Biochemist: The target is a DUF1735 domain-containing protein from a Bacteroidales bacterium, and the binder is a 71-residue minibinder. Structures and verdicts alike come from structure prediction, not from measurement.
Target sequence: MKTIAKTRFIKILALLTGLFSLVSCQDDELCEESTANRLRMGFYTPVVTSGNPTPYTVDSLTVYGVGRPDSLIYDNRQNVRSIEVPLNPTTNRTGFVLIFPDNITDTLWVDYQTELNFISAECGFAMFYDIELVSHTNNRISFFQINQNLVTNSLEEHIKILLYPDPGP
Starting binder, the first incumbent: MEEYLKKALERMEDFPRDPDKAGQYSFYFKDKKGKIKALVIVEKGDTFLYFFTDNPEEAQKKLEELREKLQ

Structure prediction before any mutation:
Amino acid sequence: MKTIAKTRFIKILALLTGLFSLVSCQDDELCEESTANRLRMGFYTPVVTSGNPTPYTVDSLTVYGVGRPDSLIYDNRQNVRSIEVPLNPTTNRTGFVLIFPDNITDTLWVDYQTELNFISAECGFAMFYDIELVSHTNNRISFFQINQNLVTNSLEEHIKILLYPDPGP
Amino acid sequence: MEEYLKKALERMEDFPRDPDKAGQYSFYFKDKKGKIKALVIVEKGDTFLYFFTDNPEEAQKKLEELREKLQ
Repeated sequence: MKTIAKTRFIKILALLTGLFSLVSCQDDELCEESTANRLRMGFYTPVVTSGNPTPYTVDSLTVYGVGRPDSLIYDNRQNVRSIEVPLNPTTNRTGFVLIFPDNITDTLWVDYQTELNFISAECGFAMFYDIELVSHTNNRISFFQINQNLVTNSLEEHIKILLYPDPGP
Repeated sequence: MEEYLKKALERMEDFPRDPDKAGQYSFYFKDKKGKIKALVIVEKGDTFLYFFTDNPEEAQKKLEELREKLQ
């Protein structure tokens, strides 16, 4: 409902607007779907005997975009099971720096195609990403398992980040 | 395979490099059929070794083997 009902001659228009108030308040300004589609990555370590990935919690993690070290996405976050990172919708690739305990650092890059998708009149458009190449250094990260290459408004995990087993003393 | 290696070499310029240490890199390409292929590279100085696999699960073990060869 518009605030113009503050004027006195609006009373006649309010009667007509009242018939449409259910439509106006229903979904006009509410967007229940996410339009910021993030790359979702969980941390794992392989079980030595089976090779099946085991969920892993990183003790501390800092993440920032390559070229943006002053704009931290994760700032020394404790007990990190997974991360969600934004992809740059104006390019076909986005890089991240991950800093693990003891300053062990990996850089990763994601190369993708973009597709602008109409979600609804209320949500407008959202960018979908079709991942074509994932690459990383191997300082802490052993390998990636790509579960889903399409980044959409769905909340599924796209990548499993498998870490080397914890080092023994 | 030549196309994947060429792409990986171009992308390696986006990673930080330490001339005093071997660099290690993993690449996961989605081919036109949607299958994931892996390429691992170990480099030191002007020399590199690589391994391409249709089975990405083998990449980590092979990377370790290449690292030992390059020393």
How would you characterise the impact of Tyr25Ala plus Ser26Thr, neighbouring substitutions on the binder's first strand, on the bound state?

Structural biologist: The bound state is predicted to be stabilised, so both substitutions are carried forward. Tyr25 packs against the target's Thr137, while Ala25 makes only slight contact there. Thr26 keeps Ser26's backbone pairing with the target's His136 and its hydrogen bonds to Asn138. Nearby, the binder's Gln60 gains a hydrogen bond to Asn138 and Glu57 packs on Phe143. The large Tyr25 side chain is perhaps dispensable, but the pair was changed together, so neither substitution can claim the gain.

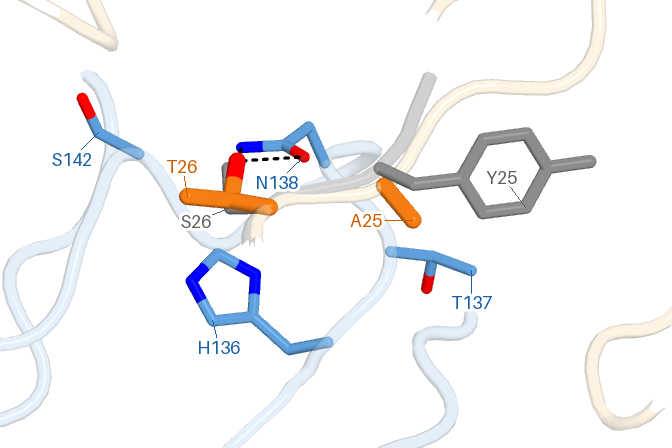
Close-up of Tyr25Ala and Ser26Thr, with the old side chains in gray, the new ones in orange and the target's His136, Thr137, Asn138 and Ser142 in blue. Only one of the repeated predictions is pictured each time, with dashes for its possible hydrogen bonds; the text follows the consensus of the predictions, so the two can differ.

Biochemist: Two residues along that strand is Tyr28. Is Tyr28Phe, which removes only a hydroxyl, expected to increase the affinity of the binder for the target?

Structural biologist: No; a large decrease is expected, and the incumbent stays. Tyr28 packs among the target's Val134, His136, Phe143, Phe144 and Ile146, and its side chain hydrogen-bonds to His136 and to the backbone of Phe144. The mutant gives no binding pose that can be trusted, so there are no new contacts to compare. Phe keeps the ring but cannot make those hydrogen bonds, which is probably part of the problem.

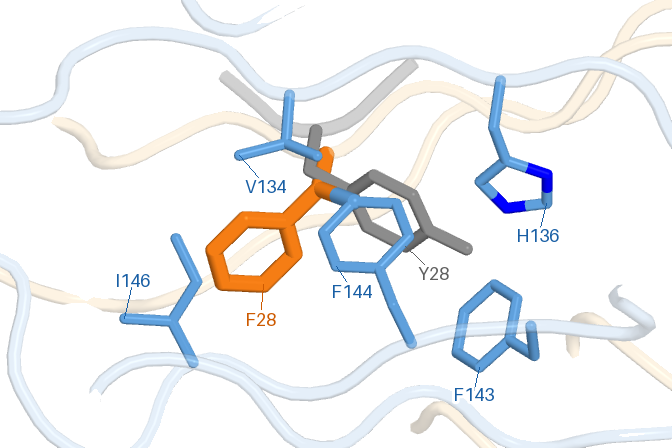
Close-up of Tyr28Phe with the target's Val134, His136, Phe143, Phe144 and Ile146.

Biochemist: Now the loop after the first helix. Would a mutant with Phe15Leu, plus Ala25Tyr to restore the original residue on the strand, bind the target less well than the incumbent?

Structural biologist: Yes, far less well, by prediction. In the incumbent, Phe15 packs on the target's Thr107, Trp109, Ser135, His136 and Thr137, while Ala25 hardly touches the surface. The mutant's placement is too uncertain to read contacts from. Leu is smaller than Phe and not aromatic, which may hurt, but this pair alone cannot say which substitution does the damage.

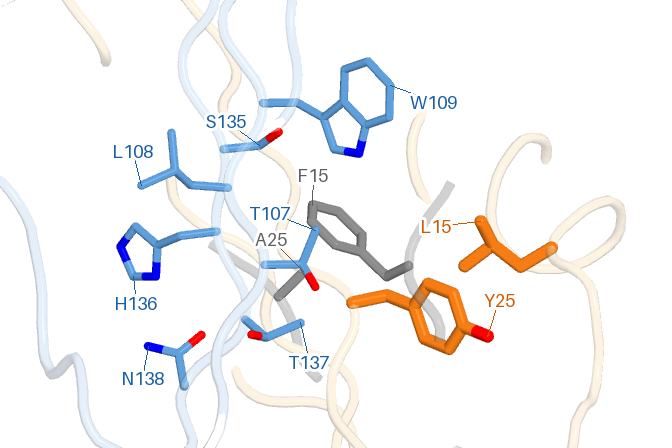
Close-up of Phe15Leu and Ala25Tyr, the variant laid onto the earlier design's pose, with target residues including Thr107, Trp109, His136 and Thr137.

Biochemist: Then take Phe15Leu by itself, with Ala25 left in place. How would you characterise its impact on the bound state?

Structural biologist: The bound state is predicted to be destabilised, though less severely than with the pair. Leu15 still packs on the target's Thr107 and Thr137 but loses Trp109, Ser135 and His136. The binder's neighbouring Pro16 picks up contact with Thr107, which evidently doesn't compensate. The likely reason is size: Leu covers less of this patch than an aromatic ring does.

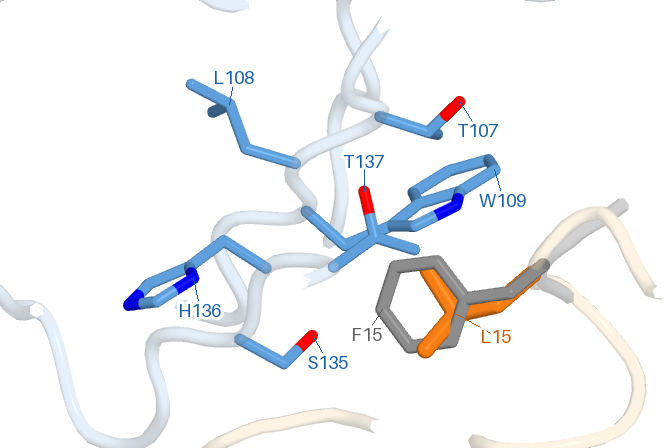
Close-up of Phe15Leu with the target's Thr107, Leu108, Trp109, Ser135, His136 and Thr137.

Biochemist: Back to the strand, with a change on the second helix as well. Is Tyr28Met together with Glu64Gln expected to increase the affinity of the binder for the target?

Structural biologist: No; a decrease is expected. Met28 keeps the backbone pairing with the target's Val134 and packs on Phe143 and Phe144. It loses the side-chain hydrogen bonds to His136 and the Phe144 backbone, along with the packing on Val134, His136 and Ile146. Glu64 has only a faint contact with Tyr164, and Gln64 has no steady one. Met is neither aromatic nor able to replace the hydroxyl, a plausible cause, although Glu64Gln may contribute.

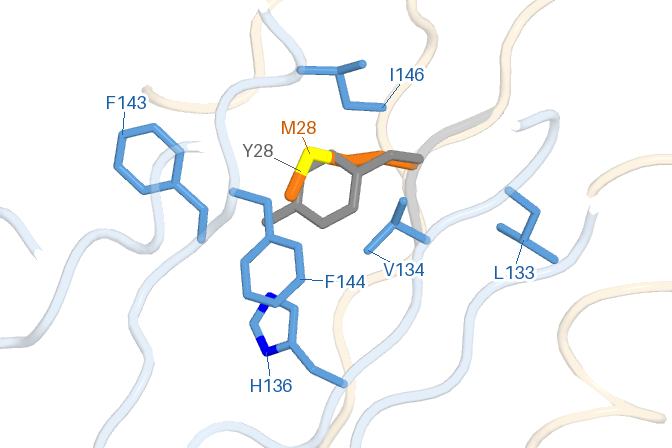
Close-up of Tyr28Met with the target's Leu133, Val134, His136, Phe143, Phe144 and Ile146.

Biochemist: Consider the first helix. Would a mutant carrying Lys7Leu and Asp14His bind the target less well than the incumbent?

Structural biologist: Yes, much less well, according to the model. Leu7 actually packs more firmly on the target's Leu133 than Lys7 does. Asp14, however, forms a salt bridge with the target's Arg93 and packs on Trp109, and His14 merely grazes both. On the second helix, Gln60 also loses its contacts with Asn138, Phe143 and Tyr164. Losing a negative charge opposite Arg93 is the likeliest culprit, but the two substitutions are not separated.

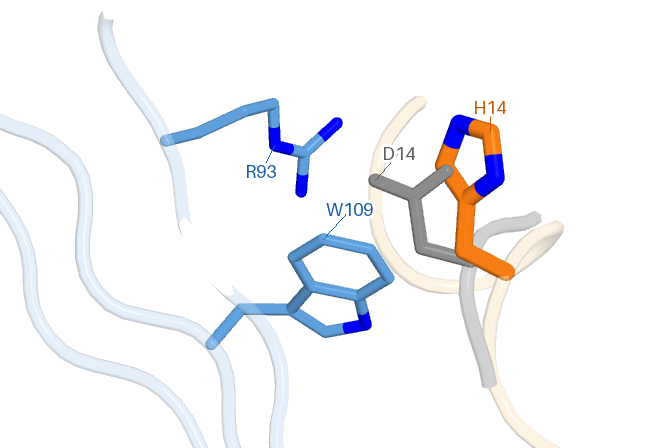
Close-up of Asp14His with the target's Arg93 and Trp109.

Biochemist: How would you characterise the impact of Phe15Tyr, in the loop, plus Lys30Ser, near the end of the first strand, on the bound state?

Structural biologist: The bound state is predicted to be destabilised. Tyr15 keeps all of Phe15's packing and adds hydrogen bonds to the target's Ser135 and to the backbone of His136. Ser30 keeps the backbone pairing with Glu132 and hydrogen-bonds to Asn149, but the salt bridge between Lys30 and the target's Asp130 is gone. Since Ser carries no charge, that loss may outweigh the gains at position 15; the pairing leaves this unproven.

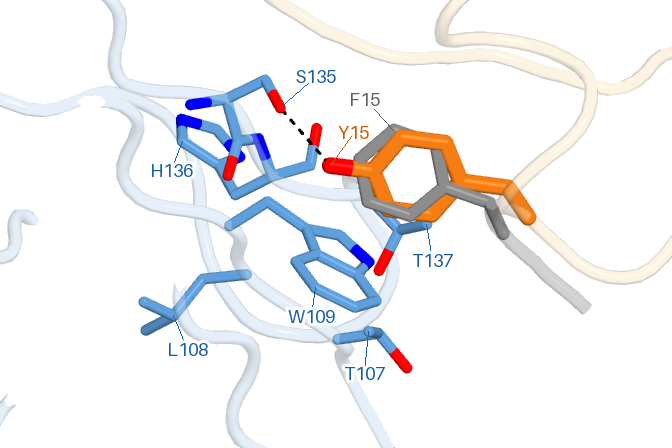
Close-up of Phe15Tyr with the target's Thr107, Leu108, Trp109, Ser135, His136 and Thr137.

Biochemist: At the start of the first strand, is Gln24Ser expected to increase the affinity of the binder for the target?

Structural biologist: Yes, an increase is expected, and Ser24 joins Ala25 and Thr26 in the new incumbent. Gln24's side chain hydrogen-bonds to the backbone of the target's Asn138. Ser24 instead pairs with Asn138 backbone to backbone and also hydrogen-bonds to its side chain. The binder's Arg67 gains a hydrogen bond to the Asn138 backbone, while Gln60 loses its bond to Asn138 and Glu57 its packing on Phe143. A shorter polar side chain may let the strand edge sit better here.

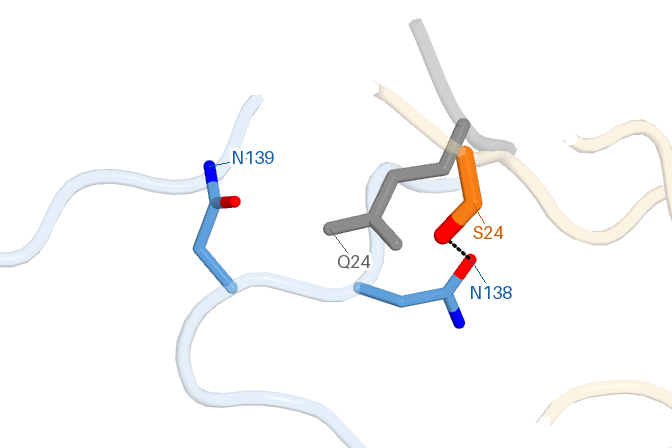
Close-up of Gln24Ser with the target's Asn138 and Asn139.

Biochemist: On the second helix, would a mutant with Gln60Met and Glu64Arg bind the target less well than the incumbent?

Structural biologist: No, about as well, by prediction, so the incumbent is kept. Gln60 packs on the target's Phe143; Met60 packs on Pro46, Ser142 and Tyr164. Arg64 has no steady contact, where Glu64 hydrogen-bonds to Tyr164. Elsewhere, Lys30 loses its salt bridge with Asp130 and its backbone pairing with Glu132, while Tyr28 gains packing on Phe143. The contacts don't show why these changes should balance.

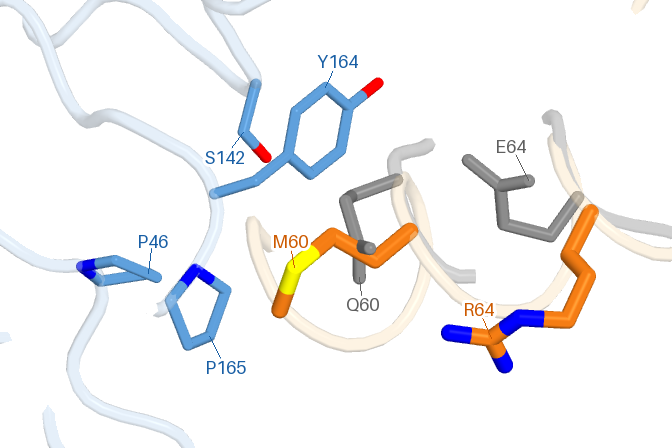
Close-up of Gln60Met and Glu64Arg, the old binder laid onto the new pose, with the target's Pro46, Ser142, Tyr164 and Pro165.

Biochemist: In the middle of the first strand sits Phe27. How would you characterise the impact of Phe27Tyr on the bound state?

Structural biologist: The bound state is predicted to be strongly destabilised. Phe27 packs on the target's Leu133 and Ser135, and the mutant yields no dependable pose. Tyr keeps the aromatic ring, so the added polar hydroxyl is the natural suspect beside greasy Leu133. That remains an inference, with no modelled contacts to confirm it.

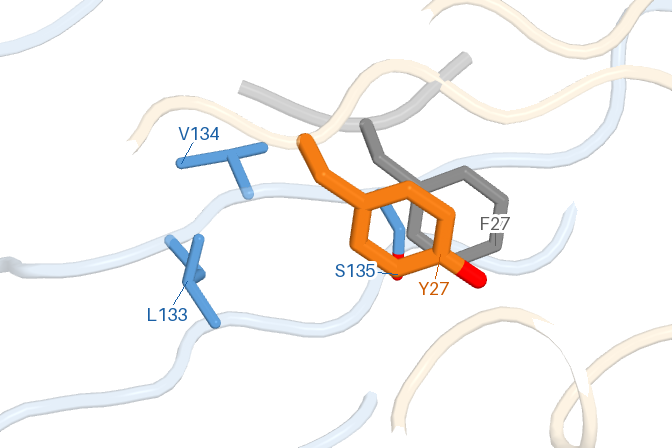
Close-up of Phe27Tyr with the target's Leu133, Val134 and Ser135.

Biochemist: Is Phe29Leu, further along the same strand, combined with Glu64Arg on the second helix, expected to increase the affinity of the binder for the target?

Structural biologist: No; a large decrease is expected. Phe29 packs on the target's Leu133 and Glu64 hydrogen-bonds to Tyr164, but the mutant's pose is too unsure to show what replaces them. Glu64Arg is tolerated alongside Gln60Met, so suspicion falls on Phe29Leu, which gives up an aromatic ring for a smaller side chain. Without Phe29Leu alone, it stays a suspicion.

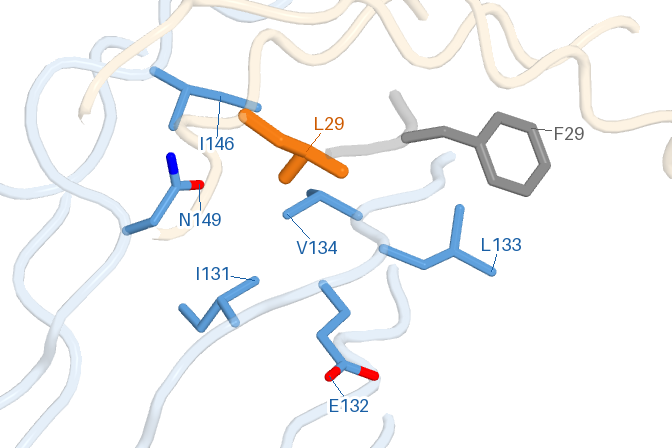
Close-up of Phe29Leu, the variant laid onto the earlier design's pose, with target residues including Ile131, Leu133, Ile146 and Asn149.

Biochemist: Would a mutant with Asp14Glu on the first helix and Ala25Tyr on the strand bind the target less well than the incumbent?

Structural biologist: Yes, less well, by prediction. Glu14 keeps the salt bridge with the target's Arg93 and the packing on Trp109, and Tyr25 regains packing on Thr137. Against that, the binder's Arg11 no longer packs on Arg93, and Ser24 loses its side-chain hydrogen bond to Asn138. The contacts offer no clear explanation, and the fault can't be assigned to either substitution.

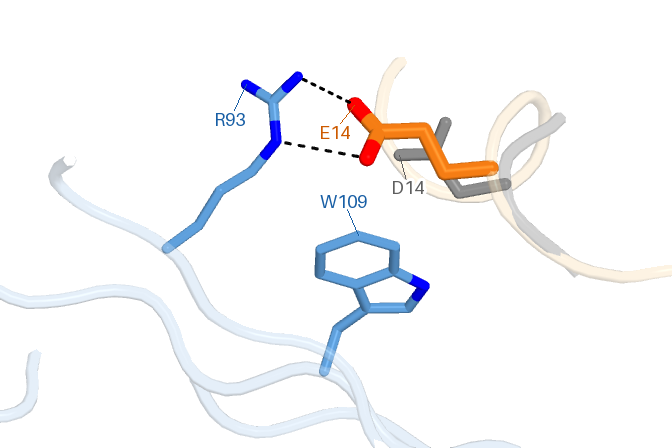
Close-up of Asp14Glu with the target's Arg93 and Trp109.

Biochemist: How would you characterise the impact of Gln60Met alone on the bound state?

Structural biologist: The bound state is predicted to be essentially unaltered, and the incumbent remains. Met60 again trades Phe143 for the target's Pro46, Ser142 and Tyr164, and Tyr28 gains packing on Phe143. More contacts bring no predicted benefit, which suggests that this position tolerates either a polar or a greasy side chain.

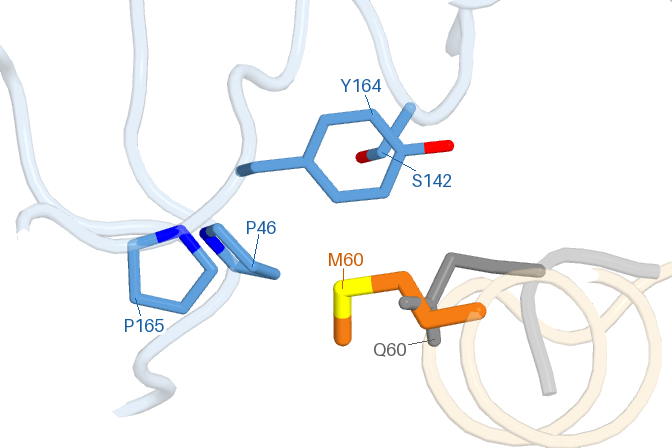
Close-up of Gln60Met, the old binder laid onto the new pose, with the target's Pro46, Ser142, Tyr164 and Pro165.

Biochemist: Is Tyr28Arg, on the first strand, expected to increase the affinity of the binder for the target?

Structural biologist: No; a large decrease is expected. Arg28 retains the backbone pairing with the target's Val134, the hydrogen bond to the Phe144 backbone and packing on Phe144. It loses the hydrogen bond to His136 and the packing on Val134, His136 and Ile146. A charged, non-aromatic side chain probably suits this largely greasy pocket poorly, even with one hydrogen bond preserved.

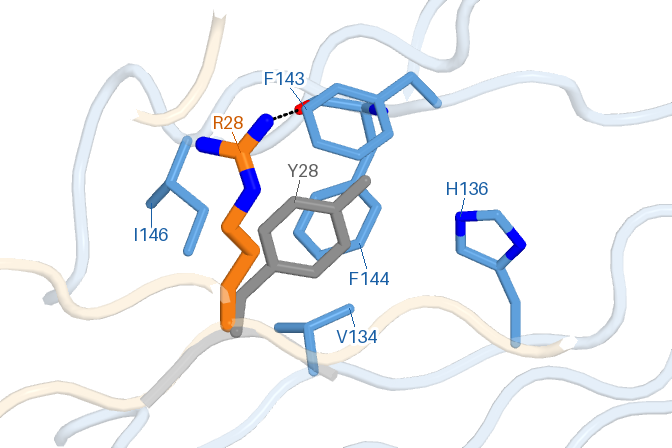
Close-up of Tyr28Arg with the target's Val134, His136, Phe143, Phe144 and Ile146.

Biochemist: Near the end of the second helix, would the Arg67Phe mutant bind the target less well than the incumbent?

Structural biologist: Yes, far less well, by prediction. Arg67's side chain hydrogen-bonds to the backbone of the target's Asn138 and to Tyr164. Phe67 can form neither bond, a likely reason for the drop, though the mutant has no reliable pose to examine.

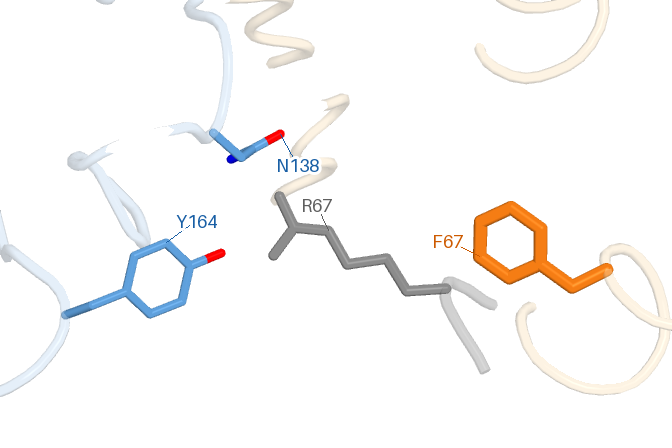
Close-up of Arg67Phe, the variant laid onto the earlier design's pose, with the target's Asn138 and Tyr164.

Biochemist: One turn earlier on that helix, how would you characterise the impact of Leu63Phe on the bound state?

Structural biologist: The bound state is predicted to be destabilised. Phe63 keeps Leu63's packing on the target's Asn138 and adds Tyr164. Meanwhile Glu64 loses its hydrogen bond to Tyr164, and Arg67 loses those to Tyr164 and the Asn138 backbone. The bulkier ring may be crowding out its polar neighbours.

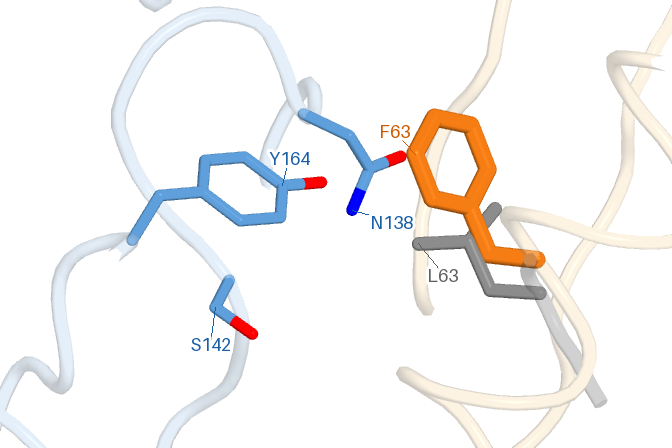
Close-up of Leu63Phe with the target's Asn138, Ser142 and Tyr164.

Biochemist: Which design is the overall best?

Structural biologist: The incumbent carrying Gln24Ser, Tyr25Ala and Ser26Thr, predicted to bind far better than the starting design.
Best design: MEEYLKKALERMEDFPRDPDKAGSATFYFKDKKGKIKALVIVEKGDTFLYFFTDNPEEAQKKLEELREKLQ

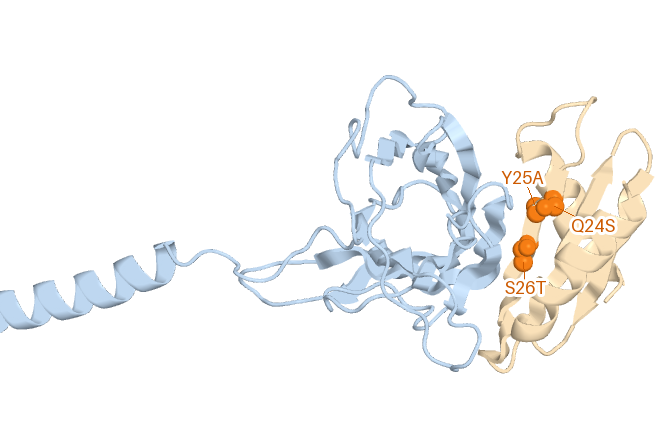
The whole final complex, target in pale blue and binder in pale orange, with the side chains that differ from the start as orange spheres.

Biochemist: So what does this target want from a binder?

Structural biologist: The predictions favor a strand that pairs with the target's 132–138 stretch, flanked by two helices. Position 28 wants Tyr, ring and hydroxyl together: Phe, Met and Arg all fare worse, Met only in a pair. Position 27 wants Phe without an added hydroxyl, and Phe29 looks worth keeping, though its test was paired. At position 15, an aromatic ring is favored over Leu; Tyr remains unresolved.

At the strand's start, small residues do well: Ser24, and Ala25 with Thr26 as a pair. Both mutants that restore Tyr25 do worse, always with a second change.

Charge should complement the target: an acid at position 14 facing Arg93, and probably Lys30 facing Asp130, though both rest on paired tests. On the second helix, keep Arg67 for Asn138 and Tyr164, and Leu63 rather than a bulkier Phe. Position 60 is forgiving. Above all, avoid trading away specific hydrogen bonds or charge pairs just to gain packing.